User: The target is the methionine-rich copper-binding protein CopC from Acinetobacter apis.

Target sequence: MLLIQKSFKKRRHVMLFISLIMASVSTFAHVHLASATPYANSFLNQQPQKITLHFSSDVVLTNVKLLNEEGHDIKLNHAFNHDLKKTFHIAVPHLNSGRYIVRLSIAEKGGHDMHSEYSFSVR

Starting nanobody, numbered sequentially along the chain: QVQLQESGGGLVQAGGSLRLSCAASGTISGFGNMGWYRQAPGKERELVAGISTVGRTNYADSVKGRFTISRDNAKNTVYLQMNSLKPEDTAVYYCAVSGFYLSRDGSGTEYWGQGTQVTVSS

Predicted structure:
Amino acid sequence: MLLIQKSFKKRRHVMLFISLIMASVSTFAHVHLASATPYANSFLNQQPQKITLHFSSDVVLTNVKLLNEEGHDIKLNHAFNHDLKKTFHIAVPHLNSGRYIVRLSIAEKGGHDMHSEYSFSVR
Amino acid sequence: QVQLQESGGGLVQAGGSLRLSCAASGTISGFGNMGWYRQAPGKERELVAGISTVGRTNYADSVKGRFTISRDNAKNTVYLQMNSLKPEDTAVYYCAVSGFYLSRDGSGTEYWGQGTQVTVSS
């Protein structure tokens, strides 16, 4: 009885350790979108003035689009350049009540294009 | 820190169905794209299906019309309904999460599950 319990505890600790190591290896240091305002999946009571994007490392913002729920583009007067930075501010026009999708593209130093999207709503 | 817990794999006859589930624990960002990769013995890992936080889906050509990806954002769970299974679908299936669209080879993926075996017998 005691040897069996000892064996099960040893296997459980080894499995937990292996699981933790596997999780650590799967978190390779790549750029990610650290935060945005308006926050992803948020519901706003007021018209937002801008979209702010924060990345975990310096990137080039190569594209940003704002779409309404019907998929129509909302024109953004944002001038794209090749600046490497972590934070971007994009002015938005007046937004009617509804759901909006932000689509964005970035490039790391080294030329890999990466794409993401998220939504927010205006009440 | 996100941990991915997969379930629903197993042995099934050709023509059968399986439903894979992957629950994410911890804080998943509102930018989290979720999806499934698979790797058969002697083959490279390939994207099977992906779904964005807004519900946009994409599928490998080999599974279109047979597999359906879905997600429950309230439960941080992604599902893969696999119908009309073929022996060539036999592989280890991996759940994946990334702040960006899932790439075909899995490069840039932030979090991986441990994998669940799917075996389709003829």

Reply: All structures and binding changes here are computational predictions, not experimental observations.

User: What does F31Y/F100E do?

Reply: It ranks far lower, and no reliable binding mode emerges. In the parent sequence, CDR1's Phe31 rests against target Leu33, Ser35, Ala36, Ala40 and Tyr118, while CDR3's Phe100 lies among target Val31, His32, Ile106, Met114, His115 and Ser116. Adding a hydroxyl and a charge to these largely nonpolar contacts may be costly, but their effects cannot be separated.

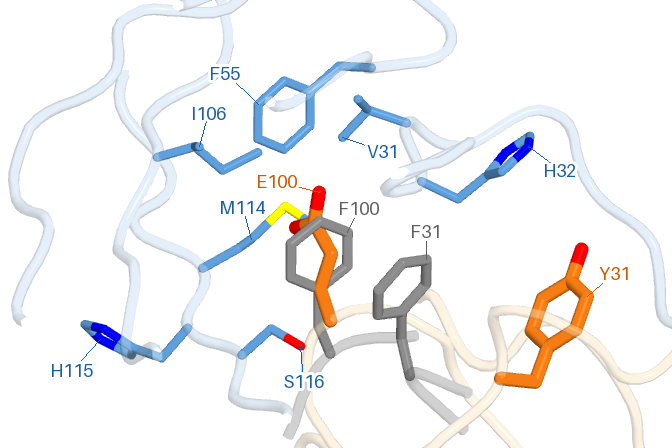
F31Y/F100E overlaid on the earlier pose near target Val31, Ile106 and Met114, with old side chains gray, new ones orange and target residues blue. The close-ups each come from a single predicted structure, whose polar contacts are dashed; a bond that most other predictions lack is treated as absent in the text.

User: And S52D, in CDR2?

Reply: Predicted affinity falls sharply, with no dependable pose. The binder's Ser52 hydrogen-bonds to target Glu117. Aspartate would replace that hydroxyl with a negative charge, probably repelling the glutamate.

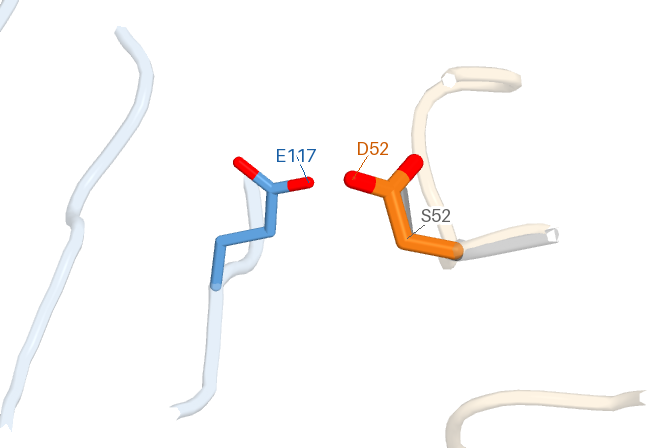
S52D overlaid on the earlier pose beside target Glu117.

User: What about F100G?

Reply: It is predicted to be severely damaging, and the model cannot place the binder with confidence. Glycine removes the whole ring that lay against target Val31, Ile106 and Met114, suggesting that this packing anchors the complex.

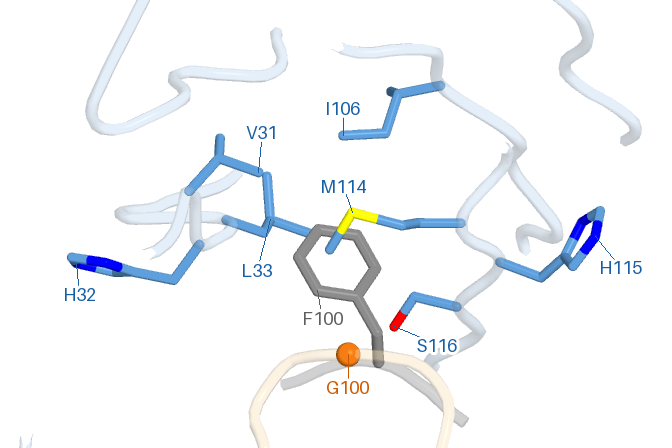
F100G overlaid on the earlier pose near target Val31, Ile106 and Met114.

User: How does F100W fare?

Reply: It ranks higher and becomes the parent sequence. Trp100 keeps the phenylalanine's contacts, reaches target Phe55 and Leu104, and hydrogen-bonds to the backbone of target Val31. The larger indole seems to fill the site better while offering an NH donor. Binder Val54 and Arg56 also gain packing against target Ile101 and Arg103, respectively.

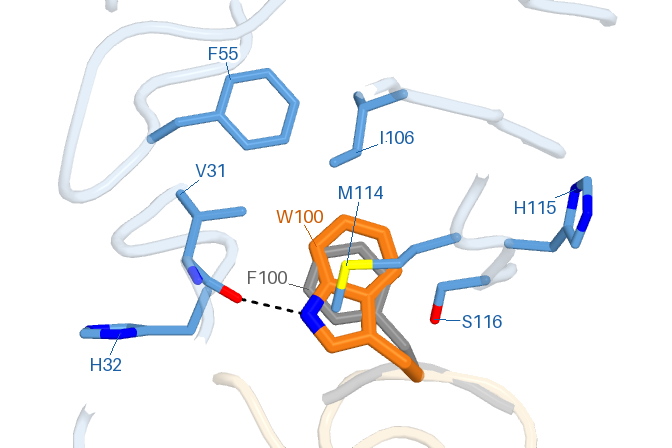
F100W among target Val31, His32, Phe55, Ile106 and Met114.

User: What happens with G99R/G108K?

Reply: This variant comes out far behind in the prediction, without a trustworthy pose. In CDR3, Gly99 makes a backbone hydrogen bond to target Ser116, and Gly108 only grazes target His30. Long, charged side chains could crowd the interface or alter the loop's shape, and either edit might be responsible.

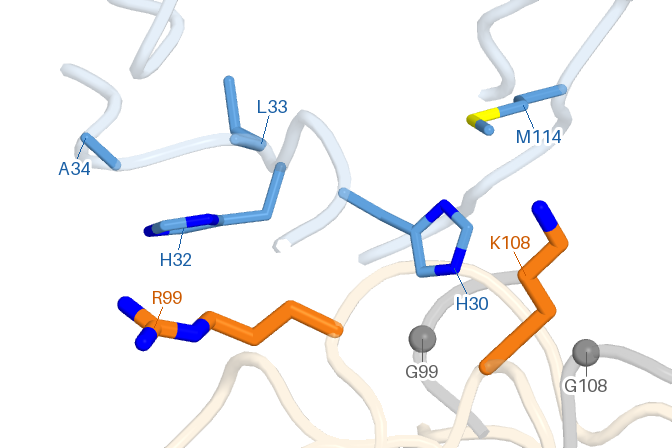
G99R/G108K near target His30, His32, Leu33 and Met114.

User: And G32S/Y101L?

Reply: Predicted affinity rises, so both edits carry forward. Binder position 32 has no stable target contact before or after. Leu101 keeps the tyrosine's backbone hydrogen bond to target His115 and its packing on His115 and Glu117, but loses the Ser116 contact and a hydrogen bond to Glu117. The pose moves, and CDR2 sheds a few contacts too. These losses do not explain the gain, and neither edit can take the credit alone.

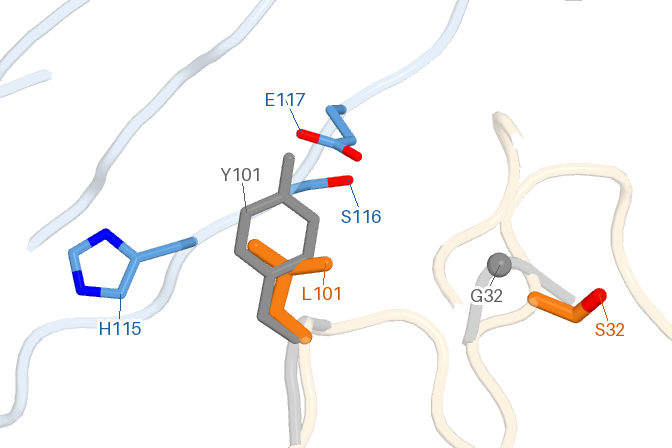
G32S/Y101L near target His115, Ser116 and Glu117, with the old binder overlaid on the new pose.

User: What does V54Y/W100L give?

Reply: It ranks much lower, with no convincing placement on the target. CDR2's Val54 sits against target Glu117, Tyr118 and Ser119, where tyrosine may be too bulky. Leu100 would cover less surface than tryptophan and cannot donate its side-chain hydrogen bond to target Val31. Either could contribute.

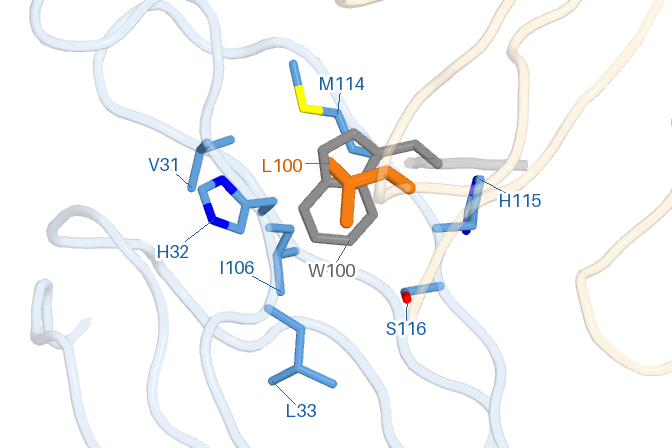
The W100L edit near target Val31, Ile106 and Met114.

User: How about F31L/R56E?

Reply: The pair is predicted to be heavily damaging. In a shifted pose, Leu31 retains target Ala40 and Tyr118 but loses Leu33 and Ser35. CDR2's Arg56 forms a salt bridge with target Glu117 while lying near the positive Arg103. Glu56 reverses this, pairing with Arg103 and facing Glu117's like charge. Two new hydrogen bonds elsewhere do not rescue the variant.

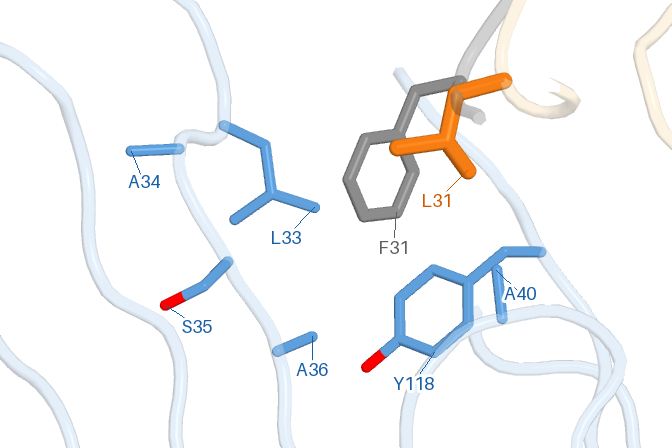
The F31L edit near target Leu33, Ser35, Ala40 and Tyr118.

User: And V54M/S107D?

Reply: It comes out behind in the prediction. Met54 keeps the valine's contacts and adds target Ile101. In CDR3, Ser107's hydrogen bond to target His112 gives way to simple packing by Asp107, and binder Arg56 loses its packing on target Arg103. Those losses may outweigh the added contact.

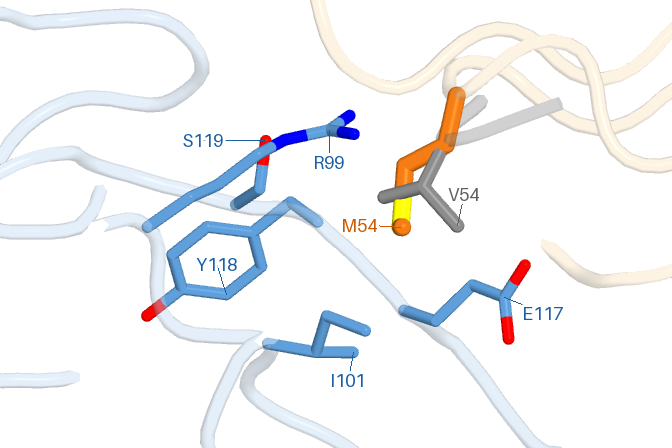
The V54M edit near target Ile101, Glu117, Tyr118 and Ser119.

User: What does S52K do?

Reply: Predicted affinity drops steeply. Although its charge complements target Glu117, Lys52 hardly reaches that residue, and the serine's hydrogen bond is gone. The binder shifts, gaining a couple of contacts but losing those of Val54, Arg56 and Leu101 with target Ser119, Arg103 and Glu117, respectively. Lysine is probably too long for this spot.

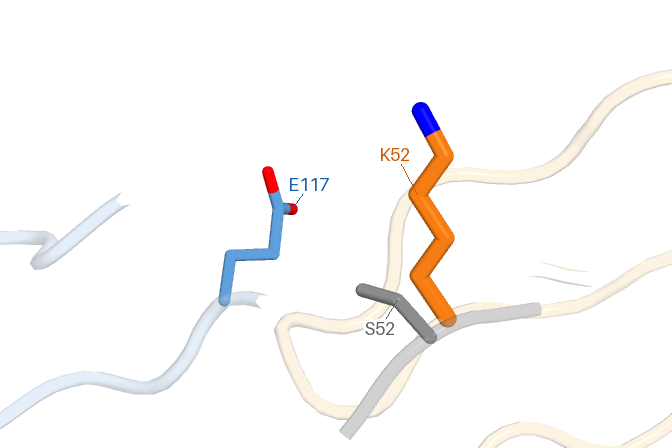
S52K beside target Glu117.

User: What about F31L/G108H?

Reply: It is predicted to be tolerated, ranking about level, and the parent sequence stays. As the pose shifts, Leu31 keeps only target Ala40. His108, however, hydrogen-bonds to the backbone of target Asp113 and packs against Met114, while binder Thr53 bonds to the backbone of target Glu117. These gains may offset the lost packing. The result also casts suspicion on R56E in the earlier pair, without proving it responsible.

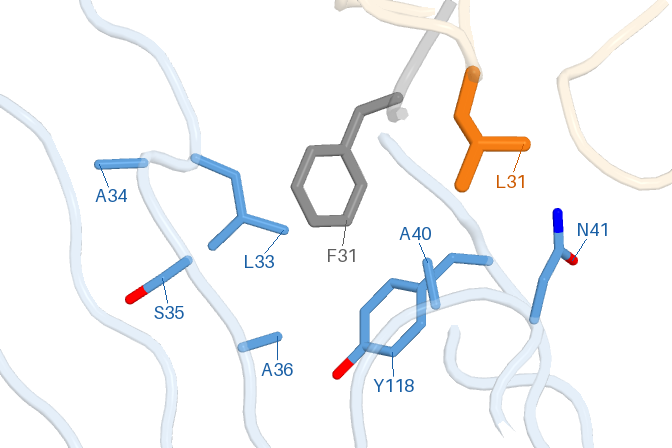
The F31L edit near target Leu33, Ala36, Ala40 and Tyr118.

User: How does G30V/T53S do?

Reply: It comes out ahead in the prediction and is the new parent sequence. CDR1's Val30 packs against target Ala40, which glycine only brushed. CDR2's Ser53 hydrogen-bonds to the backbone of target Glu117, where threonine made scant contact. Binder Phe31 gains target Ala36 and Val54 gains a backbone hydrogen bond to target Arg99, though Trp100 loses target Leu104. Both edits plausibly improve the fit, but neither is tested alone.

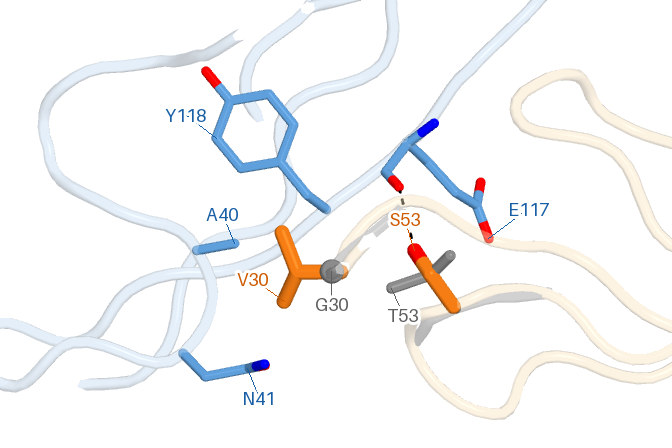
G30V/T53S near target Ala40, Asn41, Glu117 and Tyr118.

User: And F31H/S52R?

Reply: This variant ranks far lower. The more polar His31 keeps target Leu33 and Tyr118 and touches Ala40, but loses Ser35 and Ala36. Arg52 forms a salt bridge with target Glu117, yet approaches the like-charged Arg103, and binder Arg56 loses its own bridge to Glu117. The new arginine seems to displace an interaction rather than add one, though F31H may share the blame.

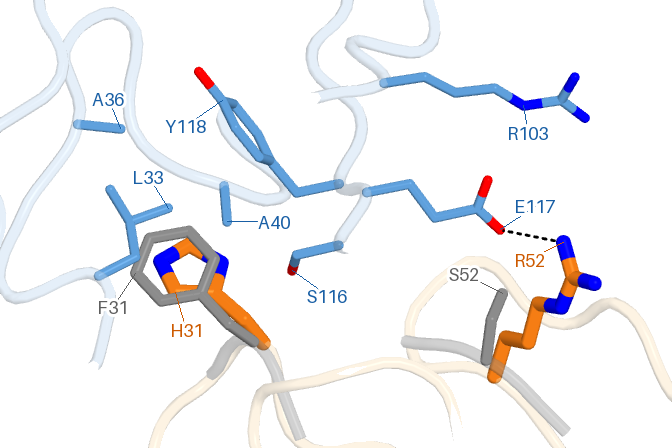
F31H/S52R near target Leu33, Arg103, Glu117 and Tyr118.

User: What happens with F31A/L101H?

Reply: Predicted affinity falls a long way. Ala31 gives up the ring's packing on target Leu33, Ser35 and Ala36 and only skims Tyr118 and its neighbors. His101 keeps the backbone bond to target His115 but no longer packs on Glu117. Binder Val30's contact with target Ala40 and Val54's bond to target Arg99 also disappear. Lost packing is a likely cause, though it cannot be assigned to one edit.

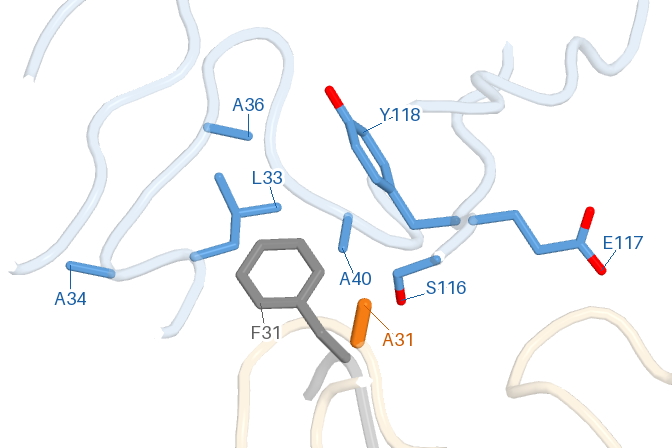
The F31A edit near target Leu33, Ala36, Ala40 and Tyr118.

User: And L101F?

Reply: Predicted affinity is essentially unchanged, so Leu101 stays. Phe101 preserves the backbone bond to target His115 and the packing on His115 and Glu117, and adds Ser116. Elsewhere, binder Trp100 regains target Leu104 while Arg56 loses packing on target Arg103. A backbone bond needs no particular side chain, which may help explain why both residues fit.

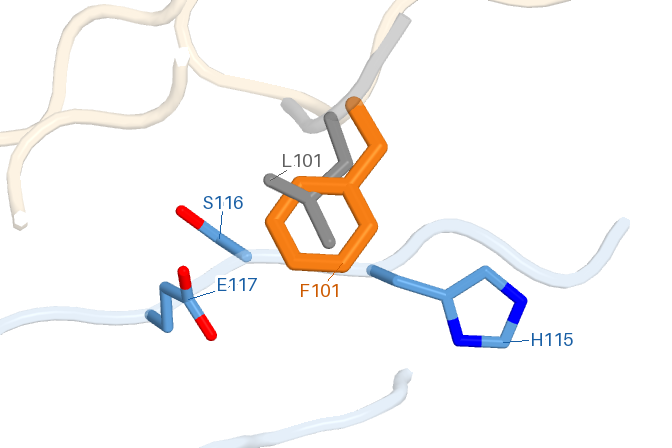
L101F beside target His115, Ser116 and Glu117.

User: What does W100S do?

Reply: It is predicted to be highly damaging. Of the tryptophan's many partners, Ser100 keeps only target Met114, and the hydrogen bond to target Val31 is lost. A new contact between binder Glu110 and target His30 does not make up for it. As with glycine, a small residue presumably leaves the site unfilled.

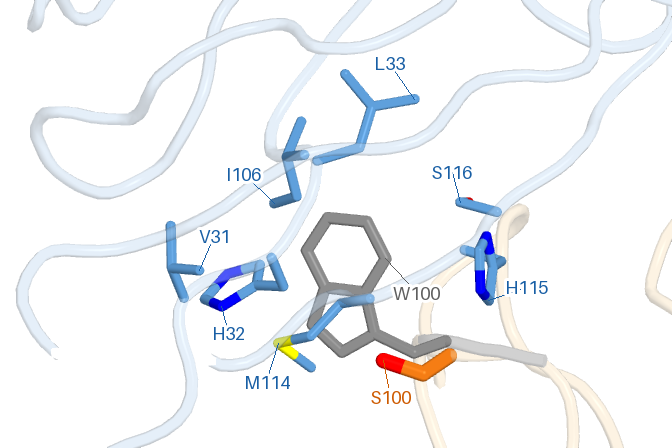
W100S near target Val31, Ile106 and Met114.

User: Which design is best overall, and what does this target want?

Reply: The best carries G30V/G32S/T53S/F100W/Y101L. It ranks far higher than the starting nanobody, and its interface is predicted with confidence.

Final sequence: QVQLQESGGGLVQAGGSLRLSCAASGTISVFSNMGWYRQAPGKERELVAGISSVGRTNYADSVKGRFTISRDNAKNTVYLQMNSLKPEDTAVYYCAVSGWLLSRDGSGTEYWGQGTQVTVSS

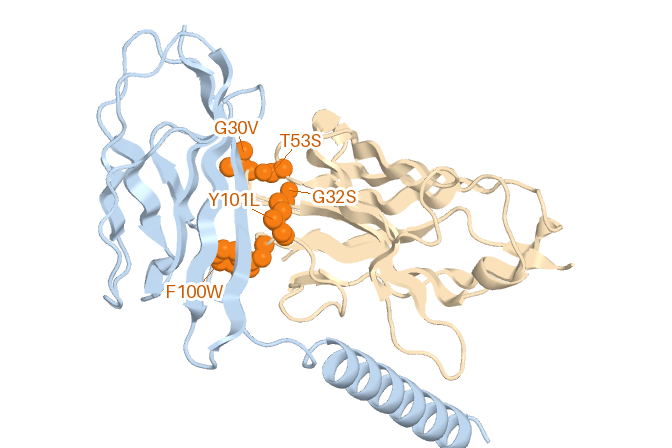
The whole final complex, with the target pale blue, the binder pale orange and side chains that differ from the start as orange spheres.

Above all, the predictions favor a large aromatic residue at binder position 100. Tryptophan does best, packing among target Val31, His32, Phe55, Ile106 and Met114 and bonding to Val31's backbone. Next door, position 101 pairs its backbone with target His115 and accepts leucine or phenylalanine.

Around target Glu117, they favor small hydrogen-bonding serines at binder positions 52 and 53, a compact Val54 and a salt bridge from Arg56. In CDR1, they favor nonpolar packing, with Val30 against target Ala40 and Phe31 against target Leu33, Ala36 and Tyr118, although Leu31 is tolerated alongside His108.

The clearest things to avoid are a small residue at binder position 100 and a charged one, of either sign, at 52. Enlarging Val54, reversing Arg56's charge, putting alanine or polar rings at 31, and charging Gly99, Ser107 or Gly108 also accompany lower rankings, but only in paired edits, so those warnings are less certain.